The target is 5-formyltetrahydrofolate cyclo-ligase, an enzyme of folate metabolism, from an unclassified Leucobacter.

Target sequence: MTSSIADEKRALRTRVRALRAAGRGRGSAHTDSLISLVREVAASRGTPVTRVTSFVSVGDEPSTAGFNAWAVAEGIEVLLPRVRPDGQMDWGVLTSAPDGGLAPGAFGIPEPVGDLLPATAPQETDLMLIPAACVDGRGNRLGWGRGFFDRCLAGLATPPPVFAVVFDDEVFEAVPVEPHDAPIAGAVTERQVLRFER

Starting binder, an 80-residue miniprotein: SKFDSEDDEDAEYFFKKAKEALESGDIEALVKLFAKFMKDHPDEFINDYVMYEFHRGMRNNGFGDDDEFDDELDEELDSQ

Predicted structure:
């Protein structure tokens, strides 16, 4: 009996949905781990982190809200993605205004409005945070989206270090991947920062 | 709007109806709305955009299974 890669991905997403539903309310704990990641990256570089990408978390996702607010308060420029009907993403700067420079999108999820940066903007950041359903220790990840982050990453000639934001119980032995996706640098969980090997 | 002007009117109607159905939890109506929209607008990237935004809306509204919705949608599209 053989399962397709698509079937394996579905099984993993179903498992992650169950884990997140059972663990509802724990997503706010990521703020300290994300701050630790920024400090670790700055120390490794020998220079401050001044620009990052982040995202607007939804539902049961690990919350990015506390980190995003902290980063802005620290003077770190935070880029947030907006998806486009042409298959690309552009990027807006999260501001200190009460609405953060965001407005509700098509299904009510806040997205940046105003001056948007091109799809390659993450090349000019020190760190890129992305959503994921799960990861493995080799740096493979399974997303929720329809390829927007995959297309974004593939379009970067010099990507920054990429970290997925997940829960501890979403780090699996193996995650099915398509051929030749570049592995991510690590993950951030509600308890720790993980660095993945080559 | 993020669409061409004729597509803007169709898209505005679609998003209005889909948002109403999502808020009321009417999954069967959503499947039919999406199937018709995709039949009328067979562009891969428009479909990816609409599905990406909708899946995030589902999760944010507590409707948990994107893959189950996609399966029902595929069945509806195949039945036409």
């Amino acid at each position: 009996m053989t399962s397709s890669i698509a079937d394996e991905k579905r099984a993993l997403r179903t498992r992650v949905r169950a884990l997140r539903a059972a663990g509802r309310g724990r997503g706010s704990a990521h703020t300290d781990s994300l701050i630790s990641l920024v400090r670790e990256v700055a120390a490794s570089r020998g220079t401050p982190v001044t620009r990052v990408t982040s995202f607007v978390s939804v539902g049961d996702e690990p919350s990015t809200a506390g980190f995003n607010a902290w980063a802005v308060a620290e003077g770190i420029e935070v880029l947030l993605p907006r998806v486009r009907p042409d298959g690309q993403m552009d990027w807006g700067v999260l501001t200190s205004a009460p609405d953060g420079g965001l407005a509700p999108g098509a299904f009510g999820i806040p997205e940046p409005v105003g001056d948007l940066l091109p799809a390659t903007a993450p090349q000019e950041t020190d760190l890129m945070l992305i959503p994921a359903a799960c990861v493995d220790g080799r740096g493979n990840r399974l997303g929720w989206g329809r390829g927007f982050f995959d297309r974004c990453l593939a379009g970067l000639a010099t990507p920054p270090p990429v970290f997925a934001v997940v829960f501890d119980d979403e780090v699996f032995e193996a995650v099915p991947v398509e051929p030749h996706d570049a592995p991510i640098a690590g993950a951030v969980t509600e308890r720790q920062v993980l660095r993945f090997e080559r | 709007s993020k669409f061409d002007s004729e597509d803007d009117e169709d898209a505005e109607y679609f998003f209005k109806k889909a948002k109403e159905a999502l808020e009321s939890g009417d999954i069967e109506a959503l499947v039919k709305l999406f199937a018709k929209f995709m039949k009328d607008h067979p562009d891969e990237f428009i479909n990816d955009y609409v599905m990406y935004e909708f899946h995030r809306g589902m999760r944010n509204n507590g409707f948990g299974d994107d893959d189950e919705f996609d399966d029902e949608l595929d069945e509806e599209l195949d039945s036409q």

The target's site combined hydrophobic patches (V58, V83, P85, F107, I109, W144, F148) with arginines (R10, R13, R17, R146, R151) and acidic residues (E61, D86, E111). All structures and outcomes here came from a predictive model, and real binding may differ.

Each variant changed the binder and was compared with the reference, the best design up to that point, initially the starting one.

## Variant 1

A18I/F45N/Y49K/Y52L scored far below the reference. Binder F45 had lain against target D86, G87 and R151, and Y49 against target V83, R84 and P85. N45 found no steady partner, K49 only grazed other residues, and the binder shifted. L52 kept target F148, and I18 kept F107. Removing three aromatic rings probably cost too much packing.

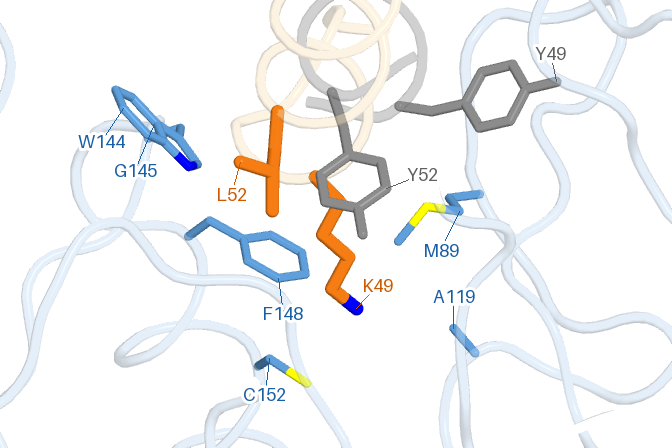
Y49K/Y52L near target M89, W144 and F148, with the old binder overlaid on the new pose, old side chains gray, new ones orange and target residues blue. Here and below, any dashes link polar atoms that lie close in one sampled model; a bond that most other predictions lack is treated as absent in the text.

## Variant 2

F15W/Y52F/E53D/D67E came out far behind in the prediction. In the binder's third helix, the shorter D53 lost target V83 and F107 while staying near the like-charged E111. The binder moved, and its F52 traded target V83 and G145 for P131 and F149. No single change could be blamed.

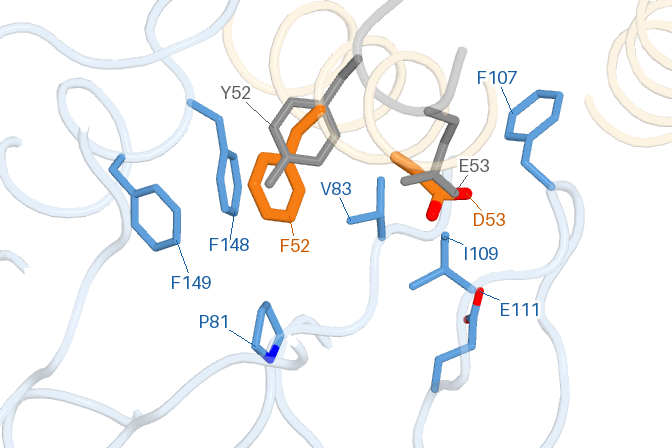
Y52F/E53D with target V83, F107, E111, F148 and F149.

## Variant 3

M51L/R59M brought a large predicted loss. Binder L51 still met target R146, and M59 kept target W144 while adding V58 and E61. The pose shifted, but these local contacts did not explain the result.

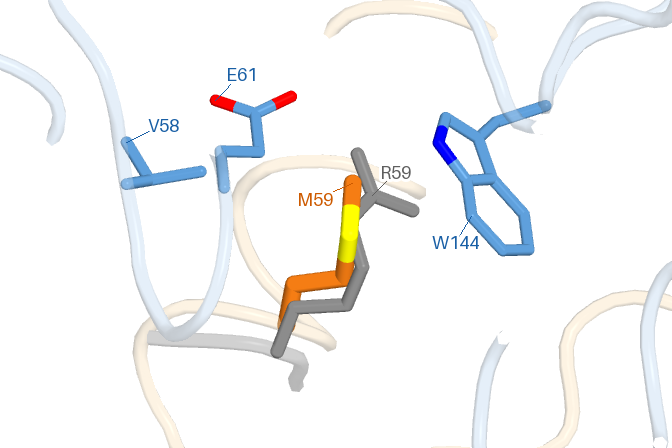
R59M with target V58, E61 and W144.

## Variant 4

F3Y/Y49E was far inferior by the score. Both original rings had rested on target P85. In a shifted pose, binder Y3 had no stable contact and E49 lay against target M89 instead. As in variant 1, a charged residue at binder position 49 seemed a poor substitute for a broad ring.

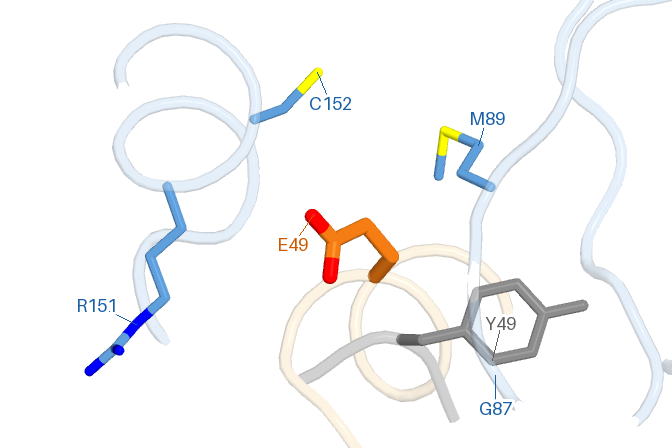
Y49E near target G87, M89 and R151, with the old binder overlaid on the new pose.

## Variant 5

N60D/D67E was expected to hurt considerably. Binder D60 kept the asparagine's contacts with target V58, I109 and the G59 backbone. In the fourth helix, D67 had formed salt bridges with target R13 and R17, whereas the longer E67 paired only with R10. Poorer charge pairing, or a new charge beside hydrophobic residues, may have been responsible.

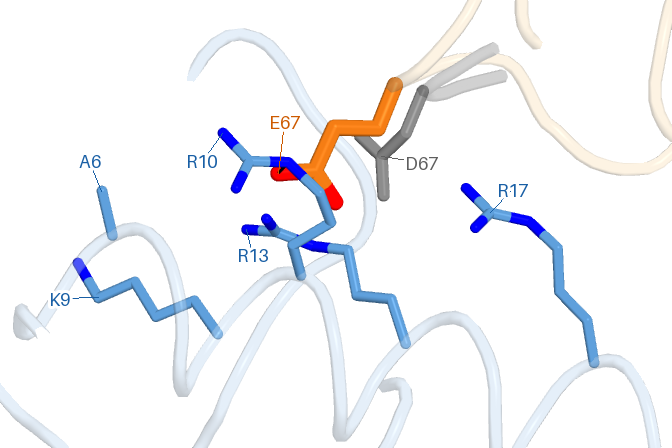
D67E with target R10, R13 and R17.

## Variant 6

F3Y/L22F/Y52F/R59Y fell far behind the reference in the prediction. The original residues had lain near target P85, F107, F148 and W144, respectively. The model could not place the variant reliably, so the cause remained open.

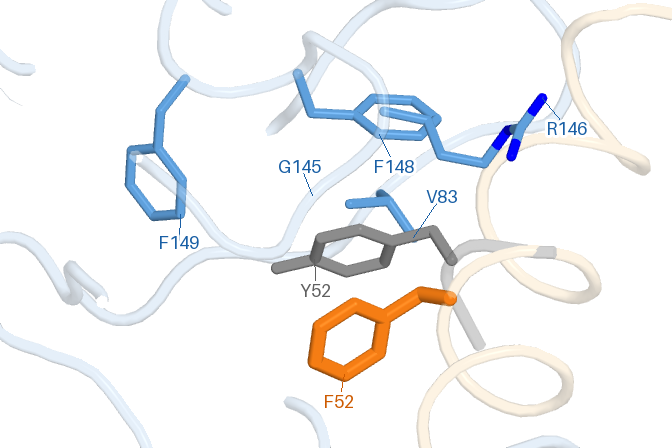
Y52F near target V83, G145 and F148, with the variant overlaid on the reference pose.

## Variant 7

For F3Y/F15W/Y49F/F54H, the predicted loss was large. All four changes altered binder rings that had rested on target P85 or F107. Their size or polarity may have mattered, but no dependable complex emerged to show it.

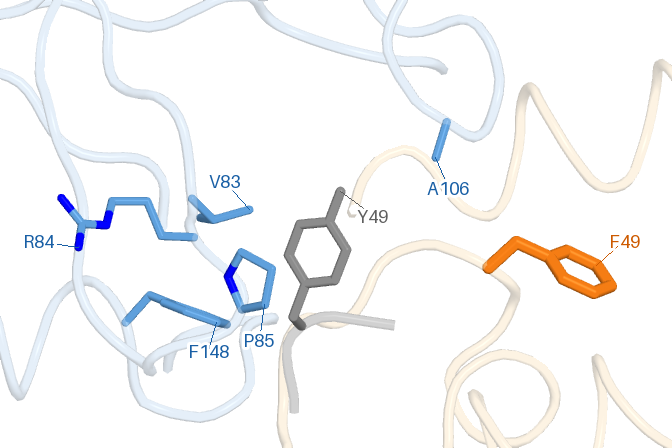
Y49F near target V83, R84 and P85, with the variant overlaid on the reference pose.

## Variant 8

H55V/D71E scored far below the reference. Binder H55 had only brushed target W144 and R146, while D71 had paired with target R10. The variant's placement was uncertain, and those earlier contacts did little to explain so large a drop.

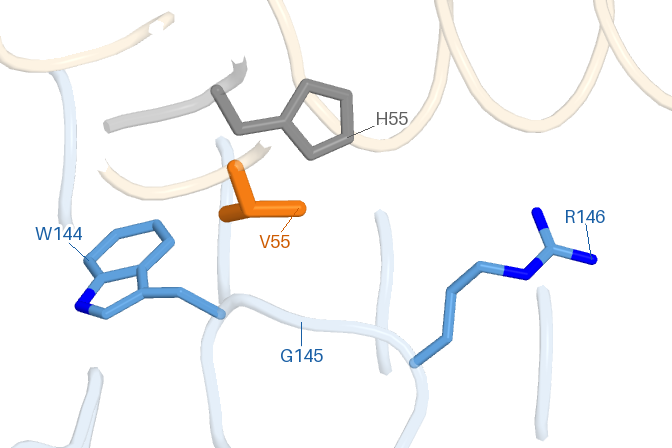
H55V with target W144, G145 and R146.

## Variant 9

K19Q/E53K/F54V/D70E came out ahead in the prediction and became the reference. Binder E53 had sat close to target E111, acid beside acid, and K53 turned that likely repulsion into a salt bridge. The smaller V54 still touched target F107, as binder Q19 and L22 now did, and E70 kept the bridge to target R146.

The charge reversal was the most plausible cause, though it was never tested alone. Binder K2 lost contacts with target R82 and P85, as in several losing variants, so those appeared dispensable.

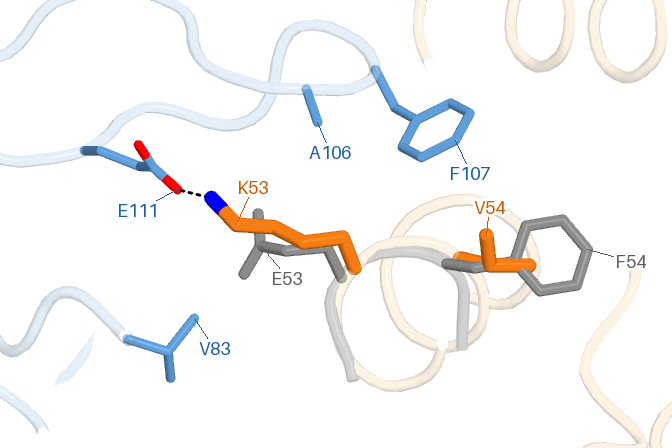
E53K/F54V with target V83, A106, F107 and E111.

## Variant 10

F15I/A18G/D48E/D66A was much inferior by the score. In the binder's first helix, I15 lost target F107 and G18 scarcely reached it. E48 kept the salt bridge to target R146 but left F148, while position 66 stayed marginal. Thinner packing around target F107 was a likely cost, and glycine also tends to destabilize helices.

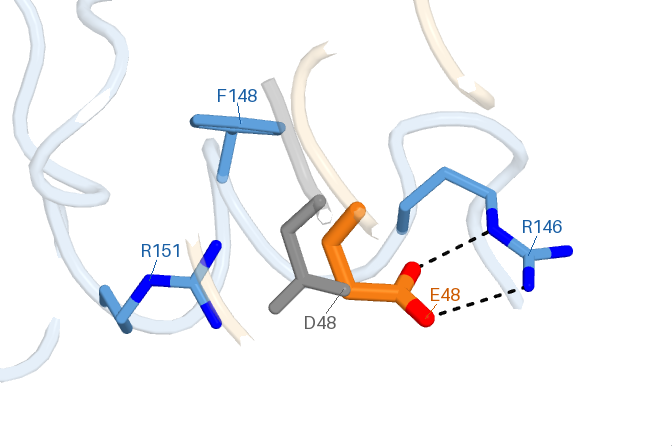
D48E with target R146, F148 and R151.

## Variant 11

D8I/I46L gave a predicted gain and was carried forward as the reference. Binder D8 had lacked a steady partner, whereas I8 settled against target P85, a nonpolar ring suited to a hydrophobic neighbor. L46 restored a backbone-to-backbone hydrogen bond with that proline, present at the start but absent after variant 9. Either change could have helped.

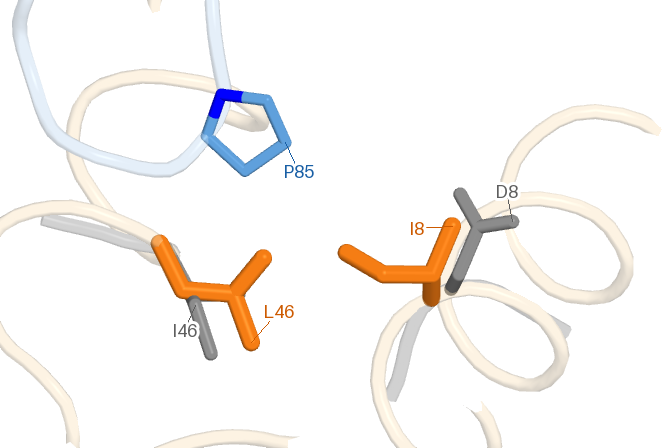
D8I/I46L with target P85.

## Variant 12

F45L/Y49F/R56I/E70Q scored below the new reference. Binder F49 kept the tyrosine's partners, but L45 lost target G87. I56 could not replace the arginine's hydrogen bond to the backbone of target V56, and neutral Q70 gave up the salt bridge to target R146. Binder L46 also lost its backbone bond. Together, the missing polar contacts plausibly explained the decline.

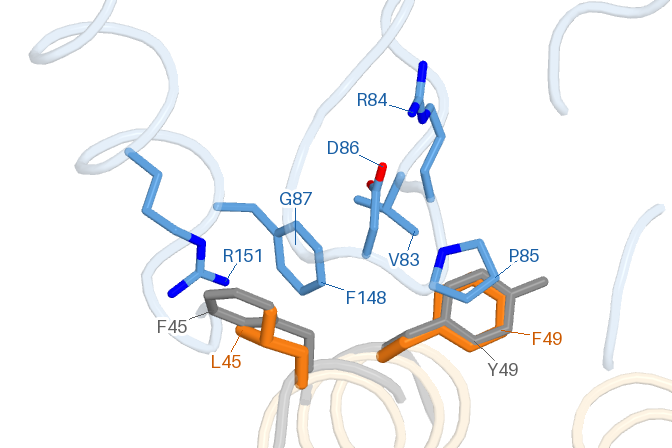
F45L/Y49F with target V83, P85, D86 and G87.

## Variant 13

L22E/D48E/Y49S/K53F was expected to hurt badly. No trustworthy pose was obtained. The changes removed the lysine that paired with target E111 and the ring covering target V83 to P85, and put a charge where leucine had met target F107. Any of these could have contributed.

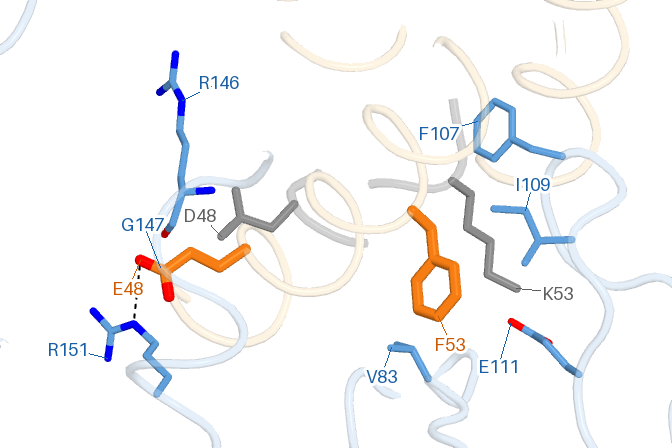
D48E/K53F with target V83, E111, R146 and R151.

## Variant 14

F3P/Y52F scored about level with the reference, which was kept. Binder P3 still touched target P85 and D86, and F52 retained target V83 and F148 while adding G145. The tyrosine hydroxyl appeared unnecessary, suggesting that the other changes in variants 2 and 6 had driven those losses.

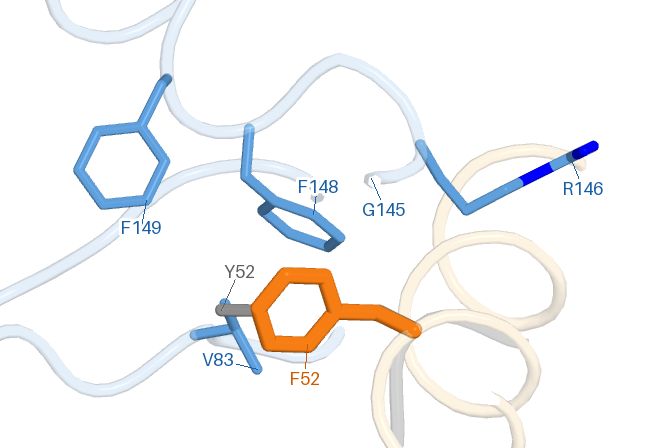
Y52F with target V83, G145 and F148.

## Variant 15

With M51D/R56I, the design came out far behind in the prediction. Binder D51 gained a hydrogen bond to the backbone of target R146, but I56 again lacked the bond to target V56. The binder shifted, pulling its F3 off target P85 and its F45 off target D86 and G87. The new bond evidently did not compensate.

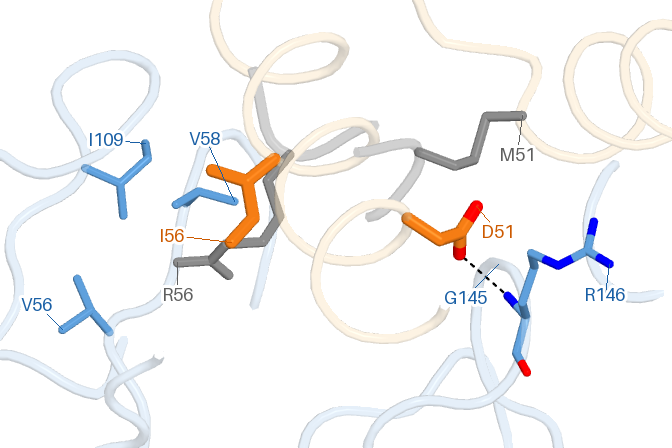
M51D/R56I with target V56, V58, I109 and R146.

## Variant 16

D48N/V54N/E70K/D71L produced a large predicted loss. It removed binder acids that had paired with target R146, R151 and R10, and made a contact with target F107 polar. Lost charge complementarity was a reasonable suspect, but the pose was too uncertain to confirm it.

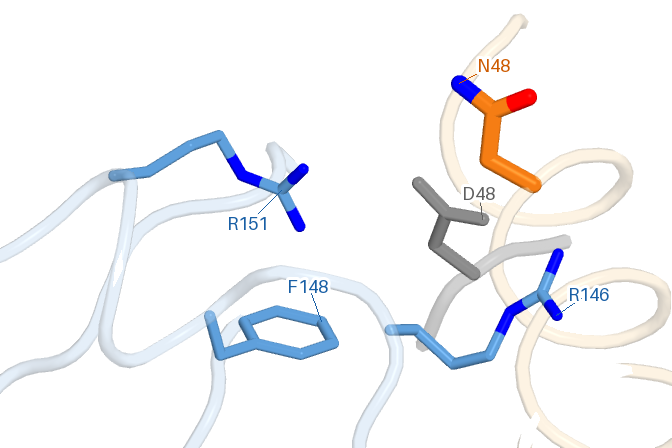
D48N near target R146, F148 and R151, with the variant overlaid on the reference pose.

## Variant 17

Y52F/D66V left the score essentially unchanged and was not adopted. Binder F52 again held target V83 and F148, so the ring seemed sufficient. Position 66 had only skimmed target R17 and W144, and valine still skimmed R17.

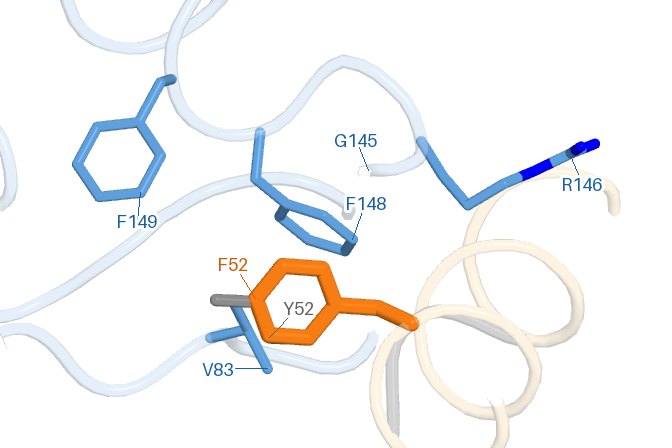
Y52F with target V83, F148 and F149.

## What the predictions favored

The best design overall was variant 11, carrying D8I/K19Q/I46L/E53K/F54V/D70E. It scored above the start and had a confidently predicted interface.

Final sequence: SKFDSEDIEDAEYFFKKAQEALESGDIEALVKLFAKFMKDHPDEFLNDYVMYKVHRGMRNNGFGDDDEFEDELDEELDSQ

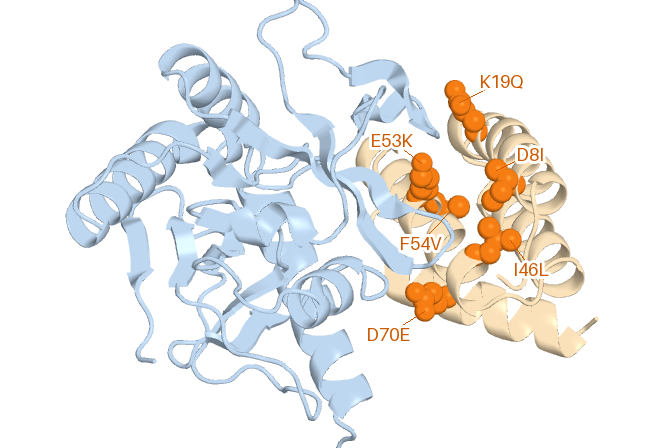
The final complex, with the target pale blue, the binder pale orange and side chains differing from the start as orange spheres.

Since changes always came in groups, the preferences at individual positions were inferences. The predictions favored nonpolar cover for target P85 and its neighbors, from binder I8, F45 and Y49, with a backbone hydrogen bond from L46. Target F107 was best surrounded by binder F15, A18, Q19, L22 and V54. Against target V83 and F148, either tyrosine or phenylalanine served at binder position 52.

Charge had to match locally. The model favored lysine at binder position 53 opposite target E111, and acids facing the target's arginines: D48 for R146 and R151, E70 for R146, D65 and D67 for R17, with D67 also reaching R13, and D71 for R10. Binder R56 and N60 supplied hydrogen bonds to the target backbone at V56 and G59.

The predictions argued against small polar or charged residues in place of binder rings 45 and 49, thinner packing on target F107, isoleucine at binder position 56, and removal of the salt-bridging acids. Even lengthening binder D48, D67 or D71 to glutamate occurred only in variants that scored far lower.